# Side-chain swaps in a minibinder for a Pontibacter STAS/SEC14 domain-containing protein

Target, the STAS/SEC14 domain-containing protein: MKKELRNCDDEVYFTVETDAQNGWIRGCWYGIVPIEQIKSASLLYVDCLQRSPYTKILSDIRYLKSSFLDANDWLERVCLAPAVQAGLTSFAYLIPEDFTDKLAVEDFCRRAQGSFRVHIYDNEDDAVEWLKGCK

Starting binder: GKKKEKEEEIERLMRELFDAFNAFMDRIFDKFEVEEENGDGGSFEDDEEVNKMFDNFEEEFEKAVEKIEKKAQ

Predicted complex (target, then binder):
């Protein structure tokens, strides 16, 4: 299963797909993504959780060029409980090596405490290792 | 007992919350085509009608959460 969301300029800003080889859901973010588009993409994550047997997400924000801090309140209020109900247990952020604004990611991690595990990695191999259960 | 009755009411309210969430998901995705791989998914998130759907849902969802929080107190 693979789906994508595009902005009004026909540019892909979010993709989601199931990774049957590894047993998780992979989401990838691109460019400047306003809060309304963050909401749509986050609902697509929940939809994918509901339609698949997977309980793990690898969320790749290496190409995201905007902060999602302002969306975290909505994500906490609206998405966390449905995501847990759909089976989410482990969520890995994959950030770029030169990531200078960690506020959004750290804030999300704090809000997700008690719901599911959130870890942050600046290289794919470490994120994959953690999701596979090797730490 | 009273503790069991409270827990059953919270469970019912949680089921109602998730049913409302799932109904909203169905409406949003049914209203907008999300093209797989090859498609033009469109920019439905920029539509004022879609934004209103999100706002209305958020208001209703918050009210439902408040009911659950009150029952849990």
């Amino acid at each position: 299963m693979k789906k994508e969301l595009r902005n009004c300029d026909d540019e892909v800003y979010f993709t989601v797909e199931t990774d049957a080889q590894n047993g998780w859901i992979r989401g990838c973010w691109y460019g400047i993504v306003p809060i309304e588009q963050i909401k749509s993409a986050s609902l697509l994550y929940v939809d994918c959780l509901q339609r698949s047997p997977y309980t793990k997400i690898l969320s790749d924000i290496r190409y995201l060029k905007s902060s999602f801090l302002d969306a975290n309140d909505w994500l906490e209020r609206v998405c966390l409980a449905p995501a847990v109900q759909a089976g989410l247990t482990s969520f890995a952020y994959l950030i770029p090596e030169d990531f200078t604004d960690k506020l959004a990611v750290e804030d999300f991690c704090r809000r997700a405490q008690g719901s599911f595990r959130v870890h942050i990695y600046d290289n794919e191999d470490d994120a994959v290792e953690w999701l596979k259960g090797c730490k | 007992g009273k503790k069991k009755e409270k827990e059953e009411e919270i469970e019912r309210l949680m089921r109602e919350l998730f049913d409302a969430f799932n109904a909203f998901m169905d409406r949003i995705f049914d209203k907008f085509e999300v093209e797989e791989e090859n498609g033009d998914g469109g920019s439905f998130e920029d539509d004022e009608e879609v934004n209103k759907m999100f706002d209305n849902f958020e208001e209703e969802f918050e009210k439902a959460v408040e009911k659950i929080e009150k029952k849990a107190q």

Every structure and change in binding here is predicted, not measured.

1. True or false: G41S/F54N, replacing a glycine that grazes target Arg6 and a phenylalanine resting on target Lys39 and Leu43, is predicted to outperform the starting binder, our first baseline? False, it falls far behind, with no reliable placement on the target. Losing the ring's hydrophobic contact may be responsible, but the two swaps cannot be separated.

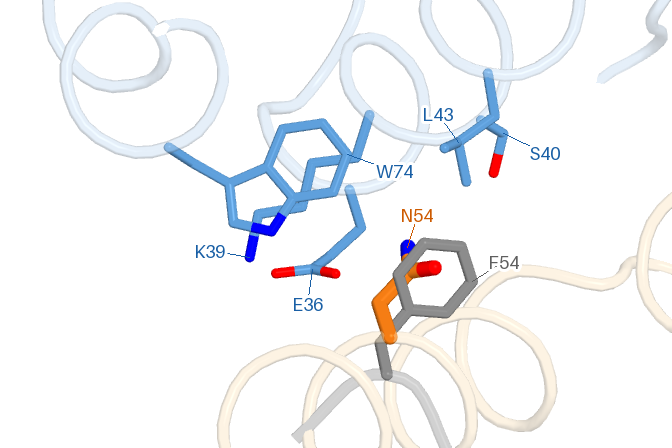
F54N, with the old side chain gray, the new one orange, and target residues, including Lys39 and Leu43, blue. These views use one predicted model apiece and draw its polar contacts as dashes; the discussion ignores those that don't recur across predictions.

2. Is predicted binding worse or better with F29W, where the helix 1 phenylalanine lies against target Leu43, Leu44 and Asp47? Neither, so the baseline stays. The binder docks differently, with its tryptophan on target Gly114, Phe116 and Arg117, perhaps because the larger ring fits the original site poorly.

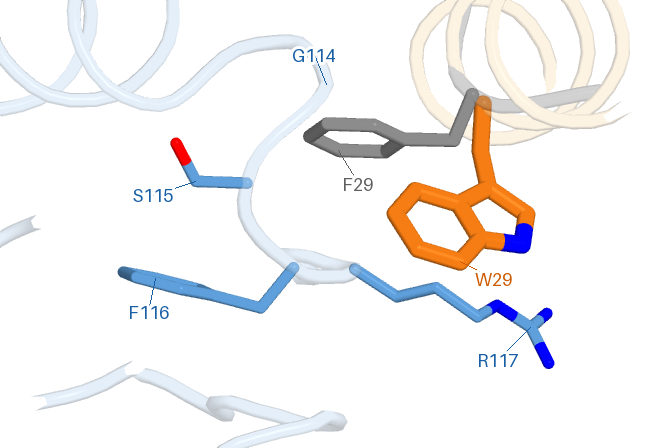
F29W, with the binders superimposed, beside target Gly114, Phe116 and Arg117.

3. Is F29M, replacing that same ring on target Leu43, Leu44 and Asp47, predicted to be an improvement? Yes, and it becomes the baseline. Methionine keeps those partners, although binder Met25 leaves target Asp47. A flexible chain may settle more easily here, at least in this design.

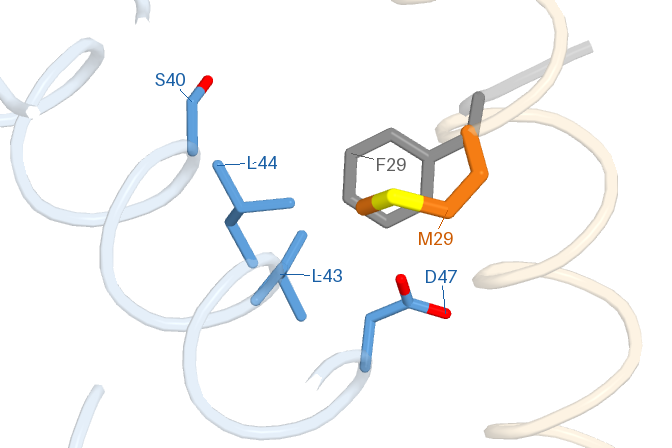
F29M beside target Leu43, Leu44 and Asp47.

4. True or false: E45R, at a helix 2 glutamate brushing target Cys8, Pro34 and Gln37, is expected to bind better than the baseline? False, it does worse and is dropped. The arginine only skims target Arg6, and a long, positive side chain probably suits that like-charged neighbor poorly.

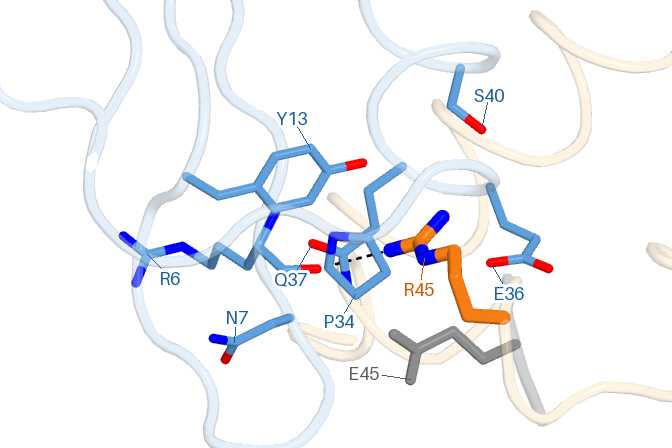
E45R near target Arg6, Pro34 and Gln37.

5. Is modelled binding worse or better with M25L/E33D in helix 1, where Met25 touches target Leu43 and Val46 and Glu33 has no lasting partner? Better, and both swaps are kept. Leu25 meets target Leu43 and Asp47, Asp33 forms a salt bridge with target Lys3, and binder Ile28 settles onto target Leu43. The charge pair, the repacking or both could explain the gain.

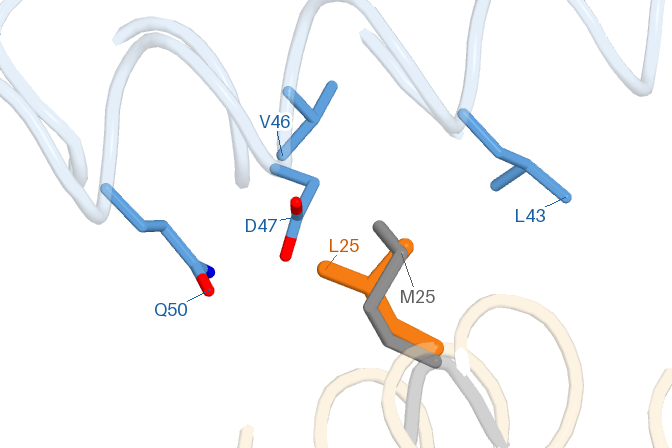
M25L beside target Leu43, Val46 and Asp47.

6. Would F61H, changing a helix 3 ring that lies on target Arg77 and Val78, be a predicted improvement? Yes, and it joins the baseline. Histidine retains only the packing against target Val78. A smaller, polar ring may suit this partly charged patch, though the contacts alone do not explain the gain.

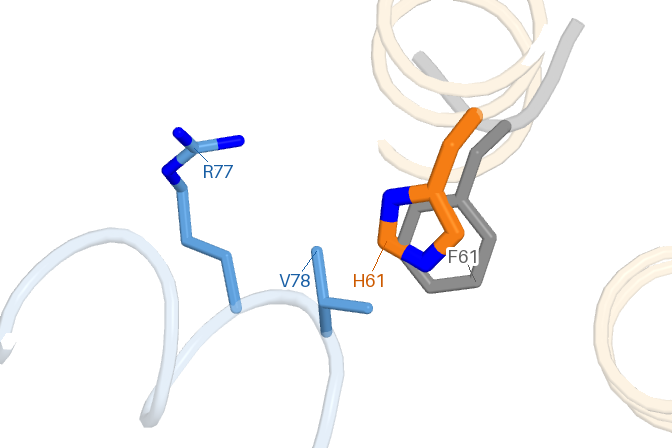
F61H beside target Arg77 and Val78.

7. True or false: E35M/E45N, where Glu35 has no stable target contact and Glu45 hydrogen-bonds to target Gln37, is predicted to beat the baseline? True, and both swaps carry forward. Met35 stays unengaged, while Asn45 rests on target Gln37 and hydrogen-bonds to target Tyr13 and Ser40. Binder Gly42 gains a backbone hydrogen bond with target Cys8, and helix 1 trades some packing contacts. The short, neutral amide plausibly helps, but neither swap is tested alone.

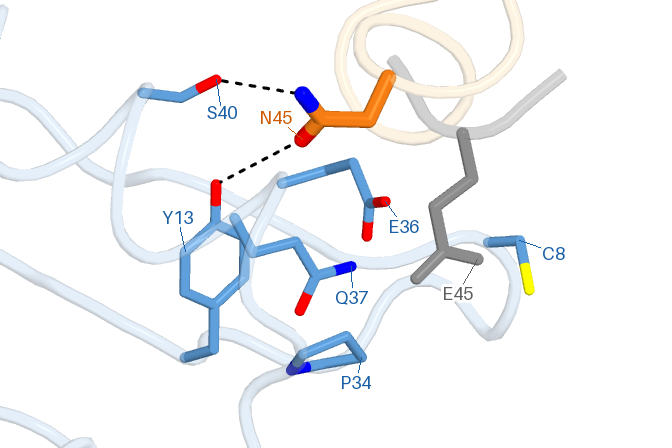
E45N among target Tyr13, Gln37 and Ser40.

8. Is computed binding worse or better with L25K, at a leucine touching target Leu43, Val46 and Asp47? About the same, so leucine stays. Lysine gives up target Leu43 but forms a salt bridge with target Asp47 and a hydrogen bond with target Gln50. The cost of partly burying a charge may cancel these gains, as may binder Asp26 nearing target Asp47.

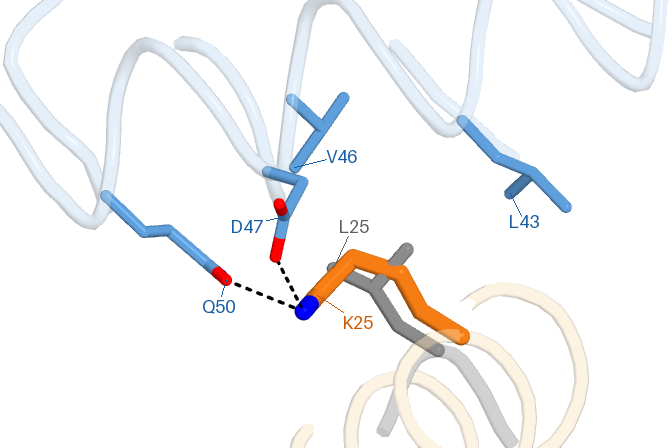
L25K beside target Leu43, Val46, Asp47 and Gln50.

9. Is F44L, at a helix 2 ring that just reaches target Ser40, expected to improve on the baseline? No, they are roughly equal, and the swap is left out. Leucine only grazes target Arg6 and Ser40. New packing elsewhere may balance losses that include binder Gly42's backbone bond.

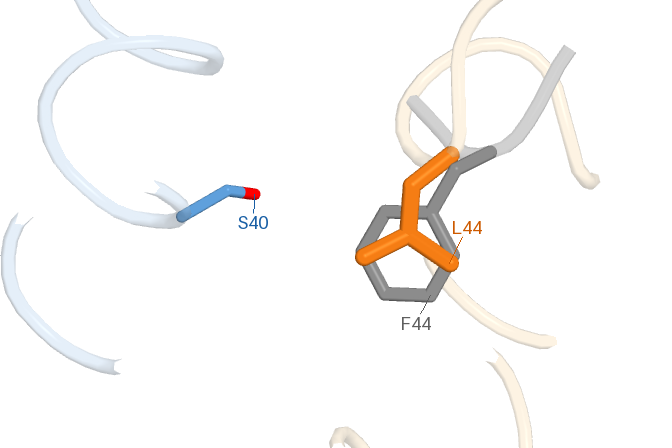
F44L near target Ser40.

10. True or false: S43A/E49V, changing residues in helices 2 and 3 that lack persistent target contacts, is predicted to outperform the baseline? False, the two tie, and neither swap is kept. The new side chains also stay off the target, which probably explains the tie.

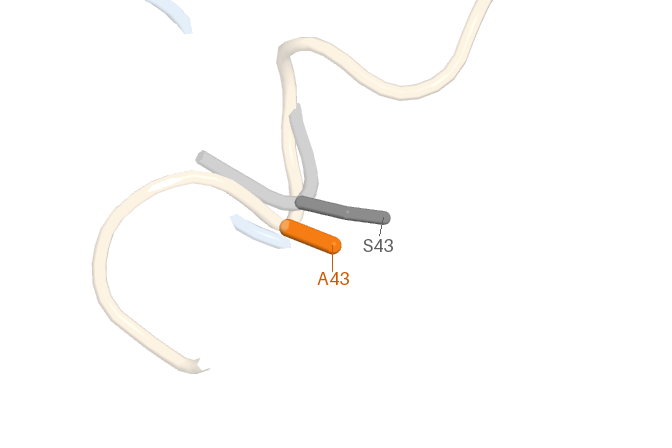
S43A, with no target residue close enough to show.

11. Is predicted binding worse or better with V65M, at a helix 3 valine with no regular target partner? Essentially unchanged, so the baseline stands. Methionine brushes target Arg77, binder Glu62 forms a salt bridge with that arginine, and binder Met29 reaches target Lys3. These additions apparently count for little here.

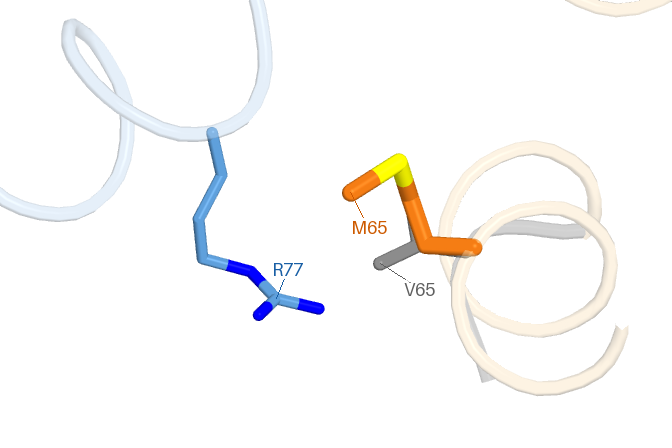
V65M near target Arg77.

12. Would F44H, replacing the phenylalanine that skims target Ser40, be a predicted improvement? No, it is a step backward and is discarded. Histidine lies against target Cys8. Despite new packing elsewhere, binder Gly42 loses its backbone bond to that cysteine and binder Leu25 leaves target Val46. F44L shares those losses and ties, so histidine's polarity is a likelier cause.

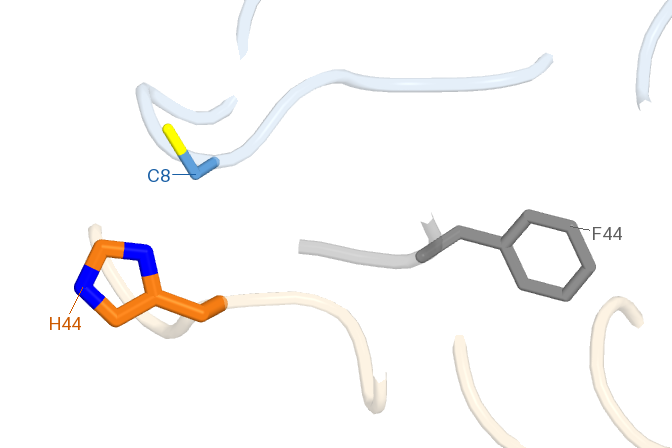
F44H, with the binders superimposed, beside target Cys8.

13. True or false: F21L, at a helix 1 ring nestled among target Leu43, Val46, Val78 and Pro82, is expected to outdo the baseline? False, it fares far worse and is rejected. No dependable binding arrangement emerges. Leucine is hydrophobic too, but probably lacks the size and shape to span this patch.

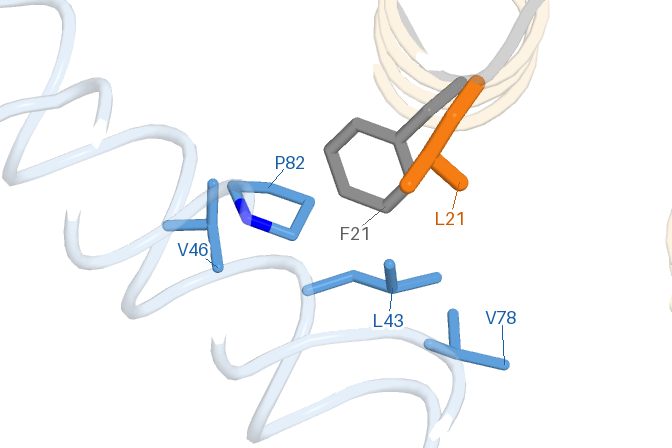
F21L, with the binders superimposed, among target Leu43, Val46, Val78 and Pro82.

14. Is modelled binding worse or better with D46N/F54Y, where Asp46 grazes target Cys8 and Phe54, in helix 3, covers target Lys39 and Leu43? Neither, and the baseline remains. Asn46 still grazes the cysteine, while Tyr54 keeps the ring's contacts and hydrogen-bonds to target Ser40. That bond may merely repay the hydroxyl's lost contact with water.

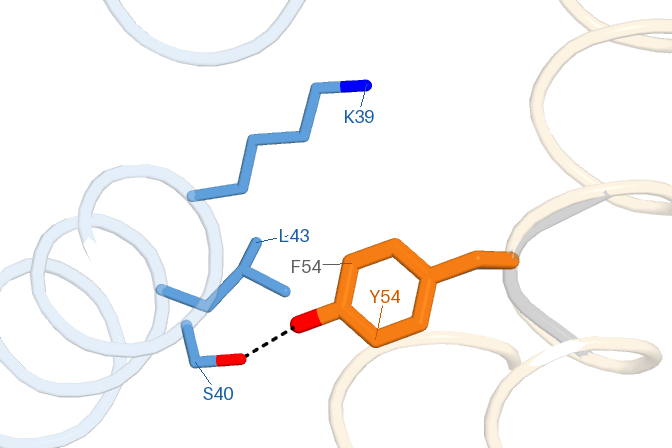
F54Y beside target Lys39, Ser40 and Leu43.

15. Is F18L/I28L/N51K/V65M predicted to be an improvement, given that Phe18 sits on target Ala81 and Pro82, Ile28 brushes target Leu43, and Asn51 and Val65 lack steady partners? Yes, and all four swaps enter the baseline. Leu18 keeps the ring's partners and adds target Gln85, Leu28 still brushes target Leu43, and Lys51 stays free. Met65 presses on target Arg77, which gains salt bridges from binder Glu62 and Glu69, while binder Asn22 hydrogen-bonds to target Gln85. Either cluster could contribute, although V65M alone only ties.

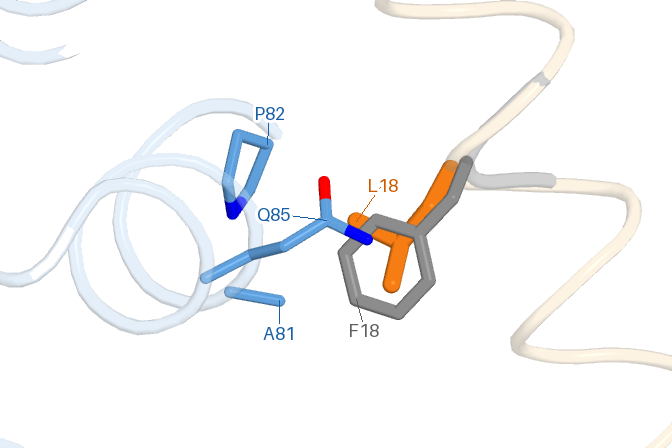
F18L beside target Ala81, Pro82 and Gln85.

16. True or false: M29F, restoring phenylalanine where methionine touches target Leu44 and Asp47, is predicted to surpass the baseline? False, they tie, and methionine stays. The ring regains target Leu43, but binder Asp26 approaches the like-charged target Asp47, possibly offsetting that contact. Methionine's earlier advantage seems to depend on the surrounding residues.

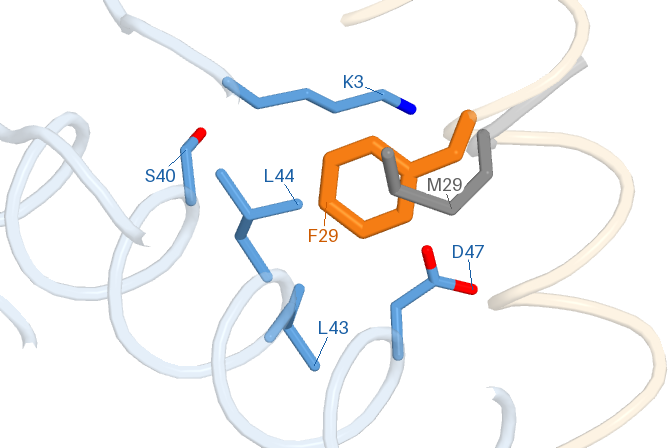
M29F beside target Leu43, Leu44 and Asp47.

The best overall is design 15, which carries F18L/M25L/I28L/F29M/E33D/E35M/E45N/N51K/F61H/V65M and is predicted to bind far better than the start: GKKKEKEEEIERLMRELLDAFNAFLDRLMDKFDVMEENGDGGSFNDDEEVKKMFDNFEEEHEKAMEKIEKKAQ

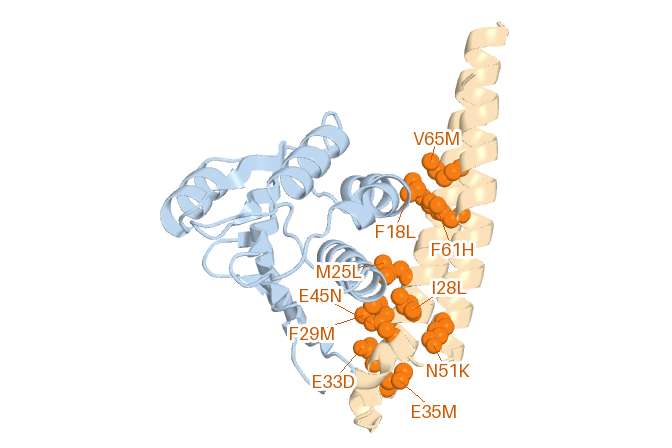
The final complex, with the target pale blue, the binder pale orange, and side chains that differ from the start as orange spheres.

What does this target want from a binder? The predictions favor a hydrophobic center, with binder Phe21 spanning target Leu43, Val46, Val78 and Pro82. Around it, the binder is well served by leucines at 18 and 25, methionine or phenylalanine at 29, and phenylalanine or tyrosine at 54. Binder Phe24 and Phe57 add packing, though neither is varied.

At the rim, the favored designs offer polar partners. Binder Asn45 hydrogen-bonds to target Tyr13 and Ser40, binder Asn22 to target Gln50 and Gln85, and binder His61 to the backbone of target Arg77. The binder's acidic Asp33, Glu36 and Glu58 pair with target Lys3, Arg6 and Lys39, respectively, while its Glu62, Met65 and Glu69 surround target Arg77. Several of these residues arrive in combined swaps or are never changed, so their individual worth is uncertain.

The predictions argue against shrinking binder Phe21 to leucine, placing arginine at 45 or histidine at 44, and, less certainly, removing the ring at 54. They also suggest that an extra hydrogen bond or salt bridge, as from lysine at 25, need not improve a design.